# Designing a nanobody against an ArnR1-like domain

The target is an ArnR1-like winged helix-turn-helix domain-containing protein from a Candidatus Bathyarchaeota archaeon.

Target sequence: MVDGLAGKRRGRIEIMMDILDRASKGMNKTDIGYGANLNLNMVNGYLPLLMKRGLIVRVDGETGDIFRITQKGRKVLKNYREIEKIT

Starting nanobody, numbered sequentially like the target: QVQLVETGGGLVQAGGSLRLSCVASGGISSIASMGWFRQAPGKERDFVAGIIIIDGSPYYQDSVKGRFTISRDNAKNTVYLQMNSLKPEDTAVYYCKARPNPVDVNVKPKDVWGRGTLVTVSS

In silico complex, binder last:
Amino acid sequence: MVDGLAGKRRGRIEIMMDILDRASKGMNKTDIGYGANLNLNMVNGYLPLLMKRGLIVRVDGETGDIFRITQKGRKVLKNYREIEKIT
Amino acid sequence: QVQLVETGGGLVQAGGSLRLSCVASGGISSIASMGWFRQAPGKERDFVAGIIIIDGSPYYQDSVKGRFTISRDNAKNTVYLQMNSLKPEDTAVYYCKARPNPVDVNVKPKDVWGRGTLVTVSS
Repeated sequence: MVDGLAGKRRGRIEIMMDILDRASKGMNKTDIGYGANLNLNMVNGYLPLLMKRGLIVRVDGETGDIFRITQKGRKVLKNYREIEKIT
Repeated sequence: QVQLVETGGGLVQAGGSLRLSCVASGGISSIASMGWFRQAPGKERDFVAGIIIIDGSPYYQDSVKGRFTISRDNAKNTVYLQMNSLKPEDTAVYYCKARPNPVDVNVKPKDVWGRGTLVTVSS
């Protein structure tokens, strides 16, 4: 990815990694949307994909359902961050 | 039909330790997470700790981090809550909960609850 592109939208992988980053702390759907700068329709599209791939799980939180990253998801996020550092 | 039975509750002095066990039996389906909740007299039932079943990843309410440890023995279908450095405010009925994997991510799964086990921490 080339730096300096004004107005560039995030790619699908970048969005997925932003969601995984939020899920590292355990967040409900609404807070994932705010934290990853996504509307609810986008969140509803990405969460099933990430769950099907075993990267996140829906679990109990303090005030309701939250989404938490799995070990597989943490490995994916770690690898993404390492690649990002060298680009 | 899945049933959960908690054991290990009792009376303990502040600073002491207890280990709770939750045994799952019956028609165990794919379970996404198991965990512990507690309810003190006159209060709502609060989340304490959970464990993601597929990979064993634990997570905790902040007030118990460093004092409580959740773990699982897959061979025994048992989840444990090791409670160290107990405080009087930990006094509650502790409930085990299991959450099945949803077939559809848009369908809320039916959670399964145990009957609870009483933990009393005296000062």

All structures and binding effects here are computed predictions, not measurements.

## A32G

The binder's Ala32, in CDR1, grazes target Val57. If we make A32G, do we lose affinity?

Yes, predicted affinity falls, so the starting design remains the current lead. Glycine still grazes Val57, while binder Val105 trades target Met51 for Asn44 and Leu47. Removing the methyl group may loosen the loops.

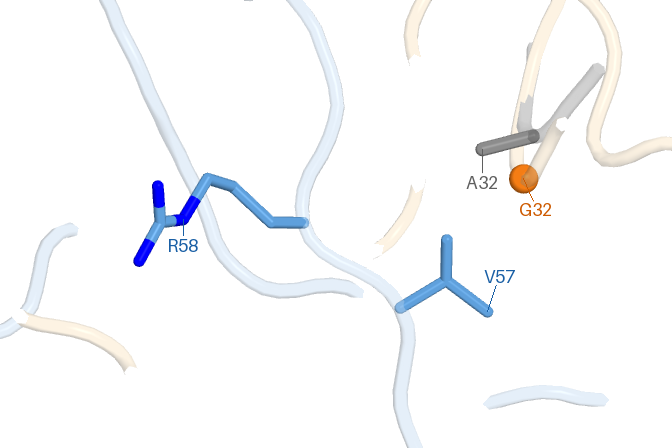
A32G beside Val57 and Arg58, with the old side chain gray, the new one orange and target residues blue. In every panel, a dashed line is a polar contact in that particular model; the description keeps to bonds found in a majority of the models.

## K108P

Lys108, in CDR3, brushes target Arg58 and Asp65. Were the binder to carry K108P, how would it fare?

Likely on par with the current lead, which stays. Proline makes no lasting contact, suggesting that the lysine contributes little.

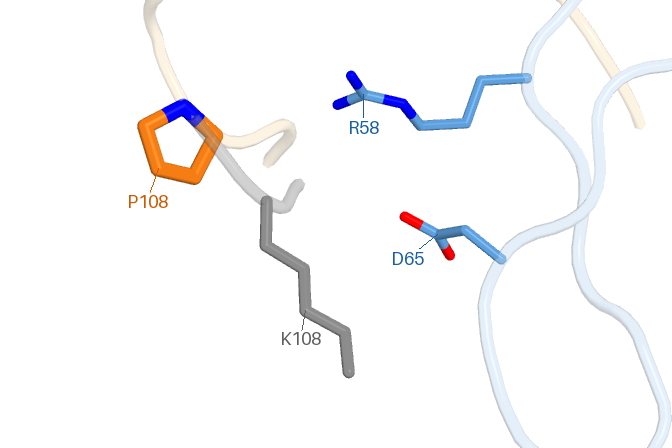
K108P with target Arg58 and Asp65.

## D55E

Asp55, in CDR2, lies against target Thr70 and Gln71 and hydrogen-bonds to the Gln71 backbone. How does D55E alter the interaction?

The predicted interaction is greatly diminished, and we keep aspartate. No reliable binding arrangement emerges. Glutamate preserves the charge, so charge alone seems insufficient here.

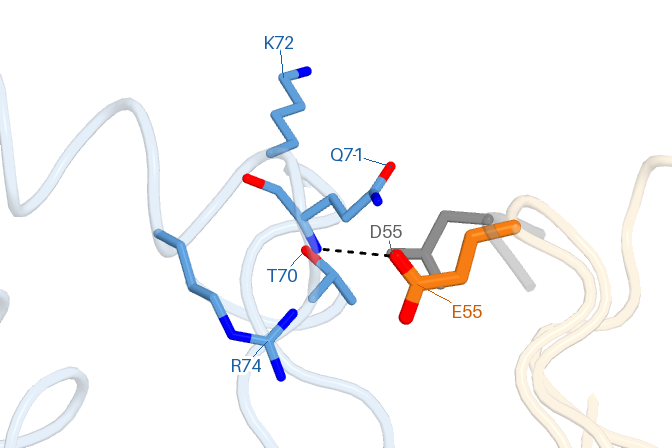
D55E with target Thr70, Gln71, Lys72 and Arg74.

## R99K

Arg99, in CDR3, touches target Val59 and forms salt bridges with Asp60 and Asp65. What does R99K do to affinity?

It raises predicted affinity, and this variant becomes the current lead. Lysine keeps both bridges and lies along target Arg58, Val59 and Asp60, while binder Ser33 gains a hydrogen bond to the Arg58 backbone. The slimmer side chain probably fits this strand more closely.

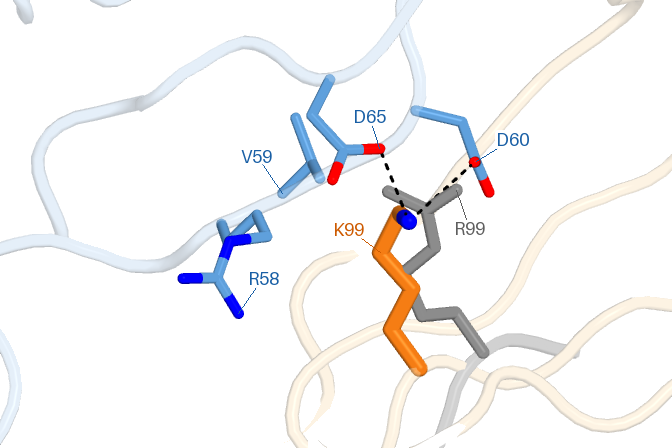
R99K with target Arg58, Val59, Asp60 and Asp65.

## A32G and K99L

Ala32 skims target Val57, and Lys99 bridges to Asp60 and Asp65. Which direction does affinity move with A32G and K99L together?

Hardly anywhere, by prediction, so neither is kept. Glycine still skims Val57, and leucine retains the strand contacts without the bridges. Binder Lys108 now pairs with target Asp65, and binder Gln61 hydrogen-bonds to target Glu62, perhaps compensating.

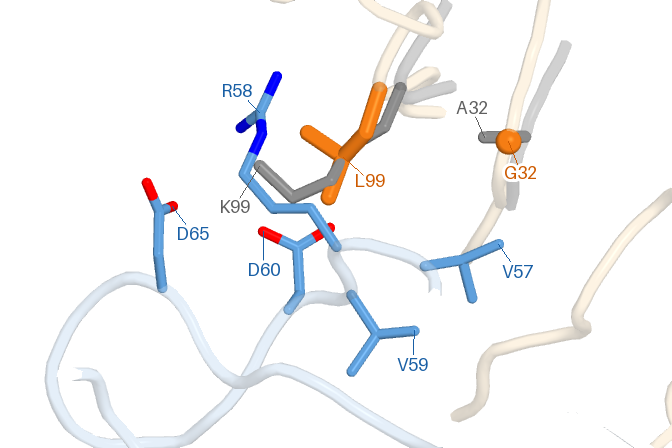
A32G and K99L with target Val57 through Asp60 and Asp65.

## D55N

Asp55 touches target Gln71 and bonds to its backbone. If we make D55N, do we lose affinity?

Yes, modelled affinity falls, and aspartate stays. Asparagine has no stable contact, and the binder shifts, bringing its Lys99 near the like-charged target Arg58. The similarly sized amide may be a weaker hydrogen-bond acceptor.

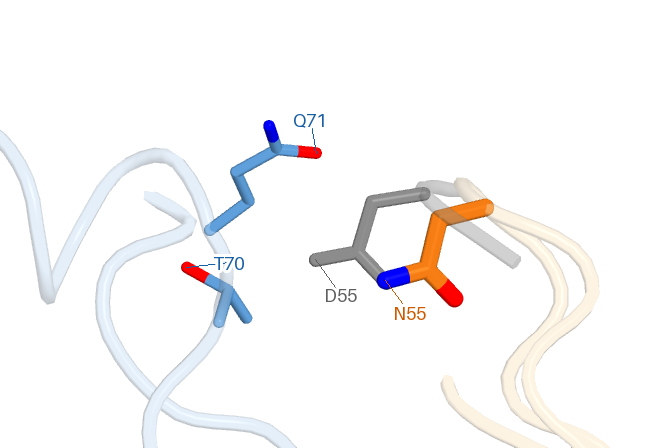
D55N with target Thr70 and Gln71.

## D55Q and K99L

Asp55 holds the target's Gln71 backbone, and Lys99 pairs with its Asp60 and Asp65. How would a binder carrying D55Q and K99L fare?

Likely level with the current lead, which stands. Glutamine preserves the Gln71 bond, so a negative charge is not essential in this combination. Leucine loses the bridges, possibly offset by new contacts from binder Ile52, Pro102 and Val103 to target Val59, Pro48 and Lys52, respectively. The replacements' separate effects are unclear.

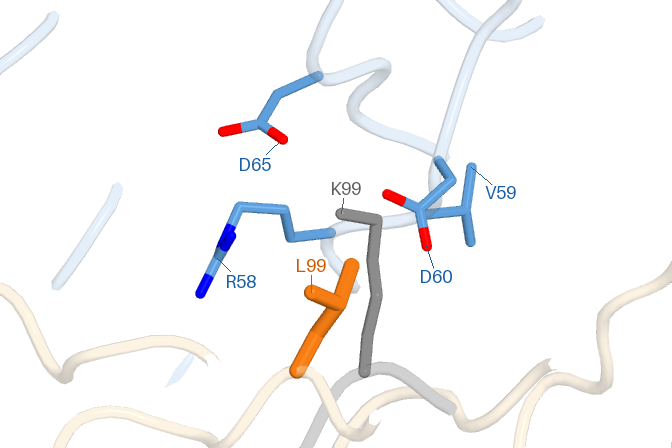
K99L with target Arg58, Val59, Asp60 and Asp65.

## S33P

Ser33, in CDR1, touches target Val59 and hydrogen-bonds to the Arg58 backbone. How does S33P change the interaction?

It is predicted to weaken sharply, so serine stays. The model finds no convincing complex. Proline cannot donate a hydrogen bond and may distort the loop beside the target strand.

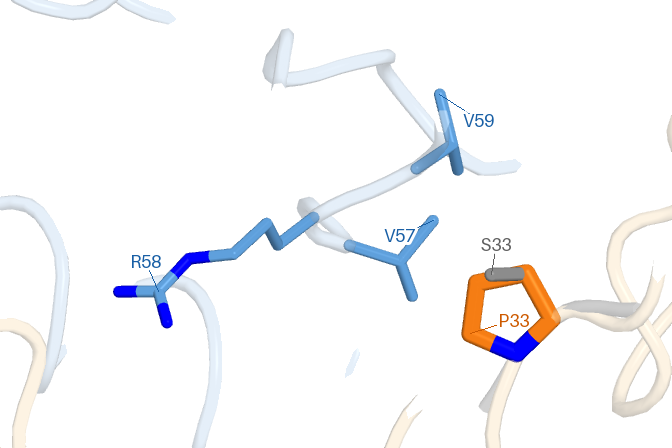
S33P with target Val57, Arg58 and Val59.

## D55K

Asp55 still bonds to the target's Gln71 backbone. What does D55K do to affinity?

It greatly reduces expected affinity and is dropped. The binder cannot be placed with confidence. Lysine's charged tip cannot accept a hydrogen bond and may be repelled by nearby basic target residues.

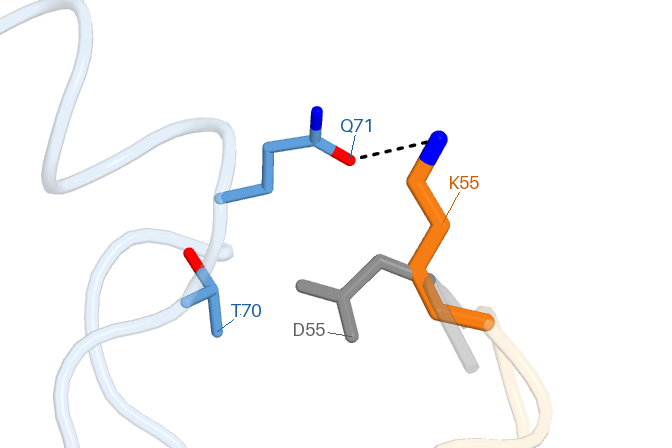
D55K with target Thr70 and Gln71.

## V105I

Val105, in CDR3, rests on Pro48 in a target helix. Which way does affinity move with V105I?

It stays put in the prediction, and we keep valine. Isoleucine meets the same proline, so its extra carbon apparently adds little.

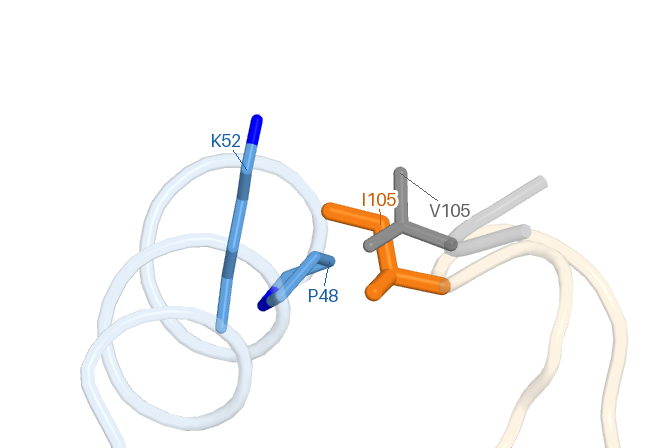
V105I with target Pro48 and Lys52.

## V107G

Val107, in CDR3, has no consistent target contact. If we make V107G, do we lose affinity?

No, we gain it in the model, and this variant becomes the current lead. Glycine only brushes target Arg58, while binder Tyr59 gains contact with target Asp60. The benefit may be indirect, with a more flexible loop letting the binder settle.

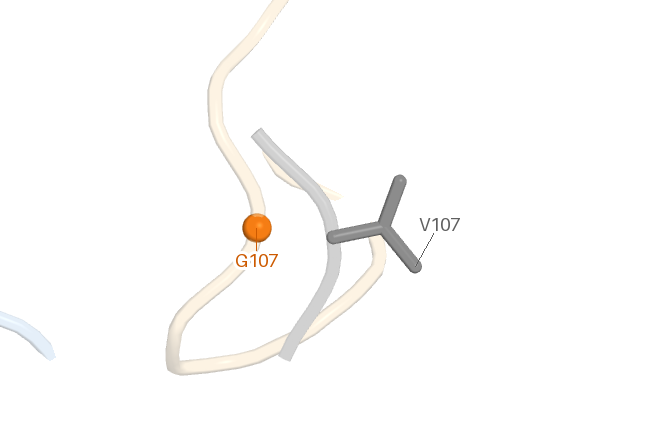
V107G, with no target residue close enough to draw.

## K99L

Lys99 bridges to target Asp60 and Asp65 in the lead that now carries Gly107. How would K99L alone fare?

Likely far worse than the current lead, so lysine stays. Leucine keeps the strand contacts but loses both bridges, and binder Tyr59 lets go of target Asp60. The earlier leucine variants held level, but had second replacements and still carried Val107. The charge probably matters unless other contacts compensate.

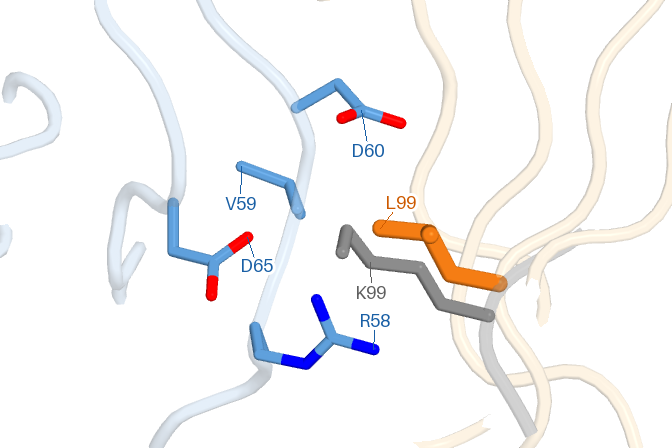
K99L with target Arg58, Val59, Asp60 and Asp65.

## Y59R

The binder's Tyr59, in CDR2, contacts target Val59, Asp60 and Arg68 and hydrogen-bonds to the Asp60 backbone. How does Y59R alter the interaction?

The computed interaction is greatly diminished, and tyrosine stays. Arginine keeps only the hydrogen bond, and binder Phe47 loses target Gly61. The ring's broad packing surface probably matters, and a positive charge may sit poorly near Arg68.

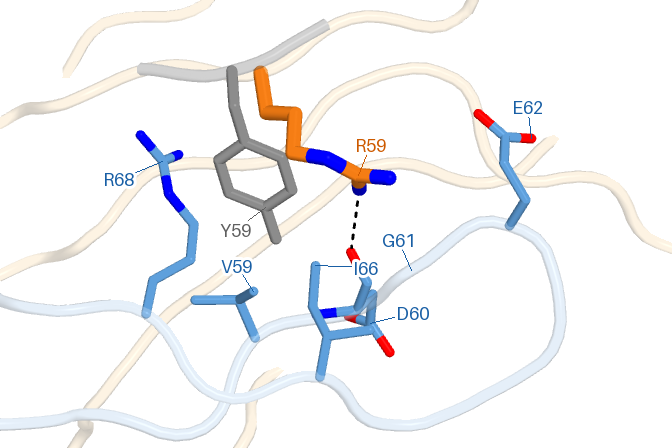
Y59R with target Val59 through Glu62, Ile66 and Arg68.

## D55N with Gly107 present

Asp55 keeps its bond to the target's Gln71 backbone. What does D55N do to affinity in this lead?

It reduces predicted affinity steeply and is dropped. This time no dependable complex emerges, again suggesting that asparagine cannot sustain that bond.

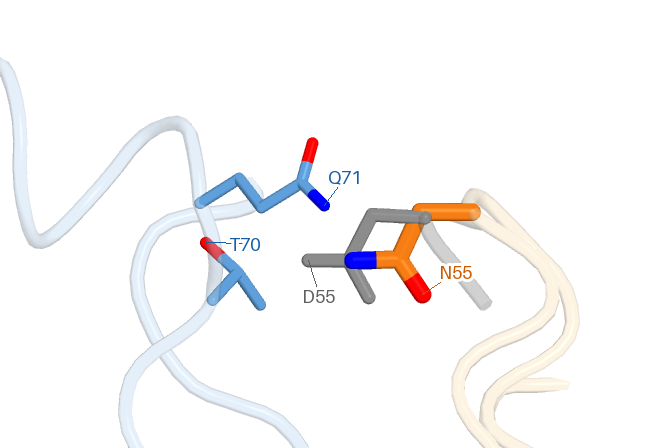
D55N with target Thr70 and Gln71.

## V103Y and K108P

In CDR3, Val103 makes no persistent contact, and Lys108 grazes target Arg58. Which direction does affinity move with V103Y and K108P?

Upward, by prediction, and both enter the current lead. Tyrosine lies against target Met51 and Lys52 and hydrogen-bonds to the Pro48 backbone. Proline makes no lasting contact, and binder Ser33 loses its bond to target Arg58. Tyrosine's reach to the helix plausibly helps, since K108P was neutral earlier, but neither replacement is tested alone in this lead.

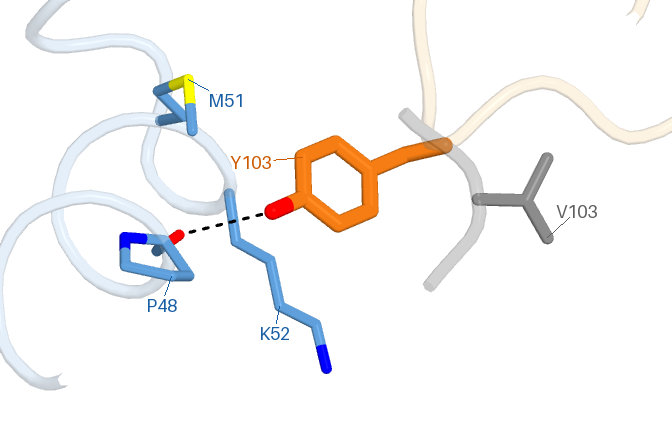
V103Y with target Pro48, Met51 and Lys52.

## A32W

Ala32 only skims target Val57. If we make A32W, do we lose affinity?

Yes, predicted affinity falls, and alanine stays. Tryptophan reaches target Met51, Val57 and Arg58, but binder Tyr103 loses its bond to Pro48, and binder Tyr59 packs less against Asp60. The large ring may displace more useful contacts.

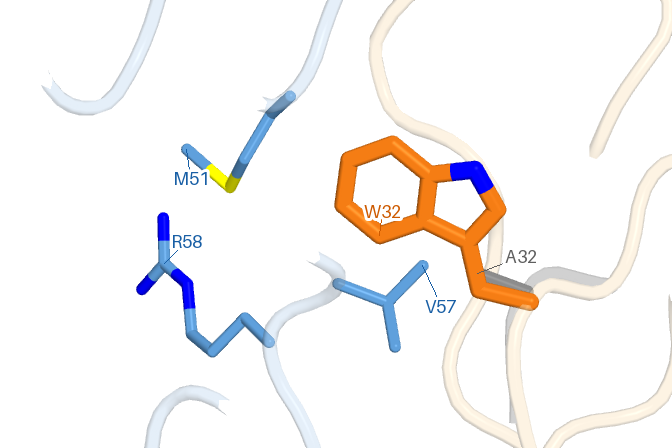
A32W with target Met51, Val57 and Arg58.

## S33W and Y103W

Ser33 touches target Val59, while Tyr103 meets target Pro48, Met51 and Lys52. How would the binder fare with S33W and Y103W?

Likely far worse than the current lead, so neither is kept. No trustworthy arrangement is found. Crowding at position 33 or loss of the tyrosine hydroxyl could be responsible, but this variant cannot separate them.

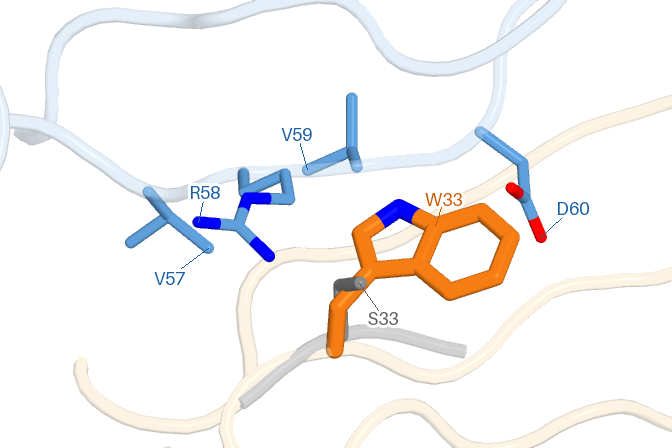
S33W with target Val57, Arg58, Val59 and Asp60.

## What this target wants

The best design carries R99K, V103Y, V107G and K108P. It is predicted to bind far better than the start, with a confidently modelled interface.

Final sequence: QVQLVETGGGLVQAGGSLRLSCVASGGISSIASMGWFRQAPGKERDFVAGIIIIDGSPYYQDSVKGRFTISRDNAKNTVYLQMNSLKPEDTAVYYCKAKPNPYDVNGPPKDVWGRGTLVTVSS

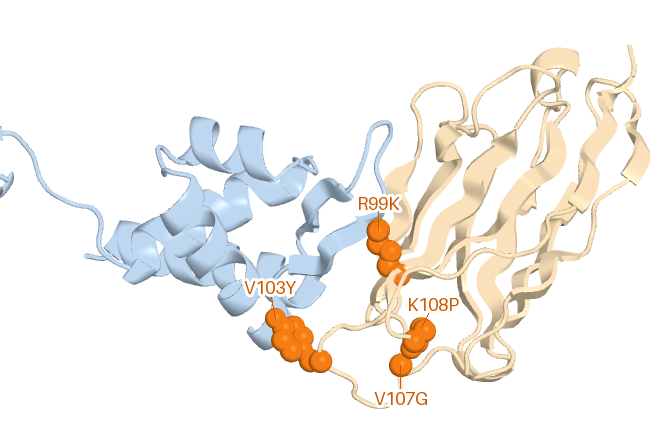
The final complex, with the target pale blue, the binder pale orange and changed side chains as orange spheres.

The predictions favor a binder centered on the target's strand from Val57 to Asp60. Binder Lys97 and Lys99 supply positive charge for target Asp60, with Lys99 also reaching Asp65. Aromatic binder residues Phe37, Phe47 and Tyr59 surround Asp60, although only Tyr59 is tested.

At the edges, they favor binder Asp55 for the target's Gln71 backbone, with glutamine tolerated in one combination. They also favor Tyr103, introduced alongside Pro108, against the helix bearing target Pro48, Met51 and Lys52. Glycine suits binder position 107, while 105 accepts valine or isoleucine.

Keep the binder's small Ala32 and Ser33. The predictions argue against glycine or tryptophan at 32, proline at 33, tryptophans at 33 and 103 together, arginine at 59, leucine alone at 99, and glutamate, asparagine or lysine at 55.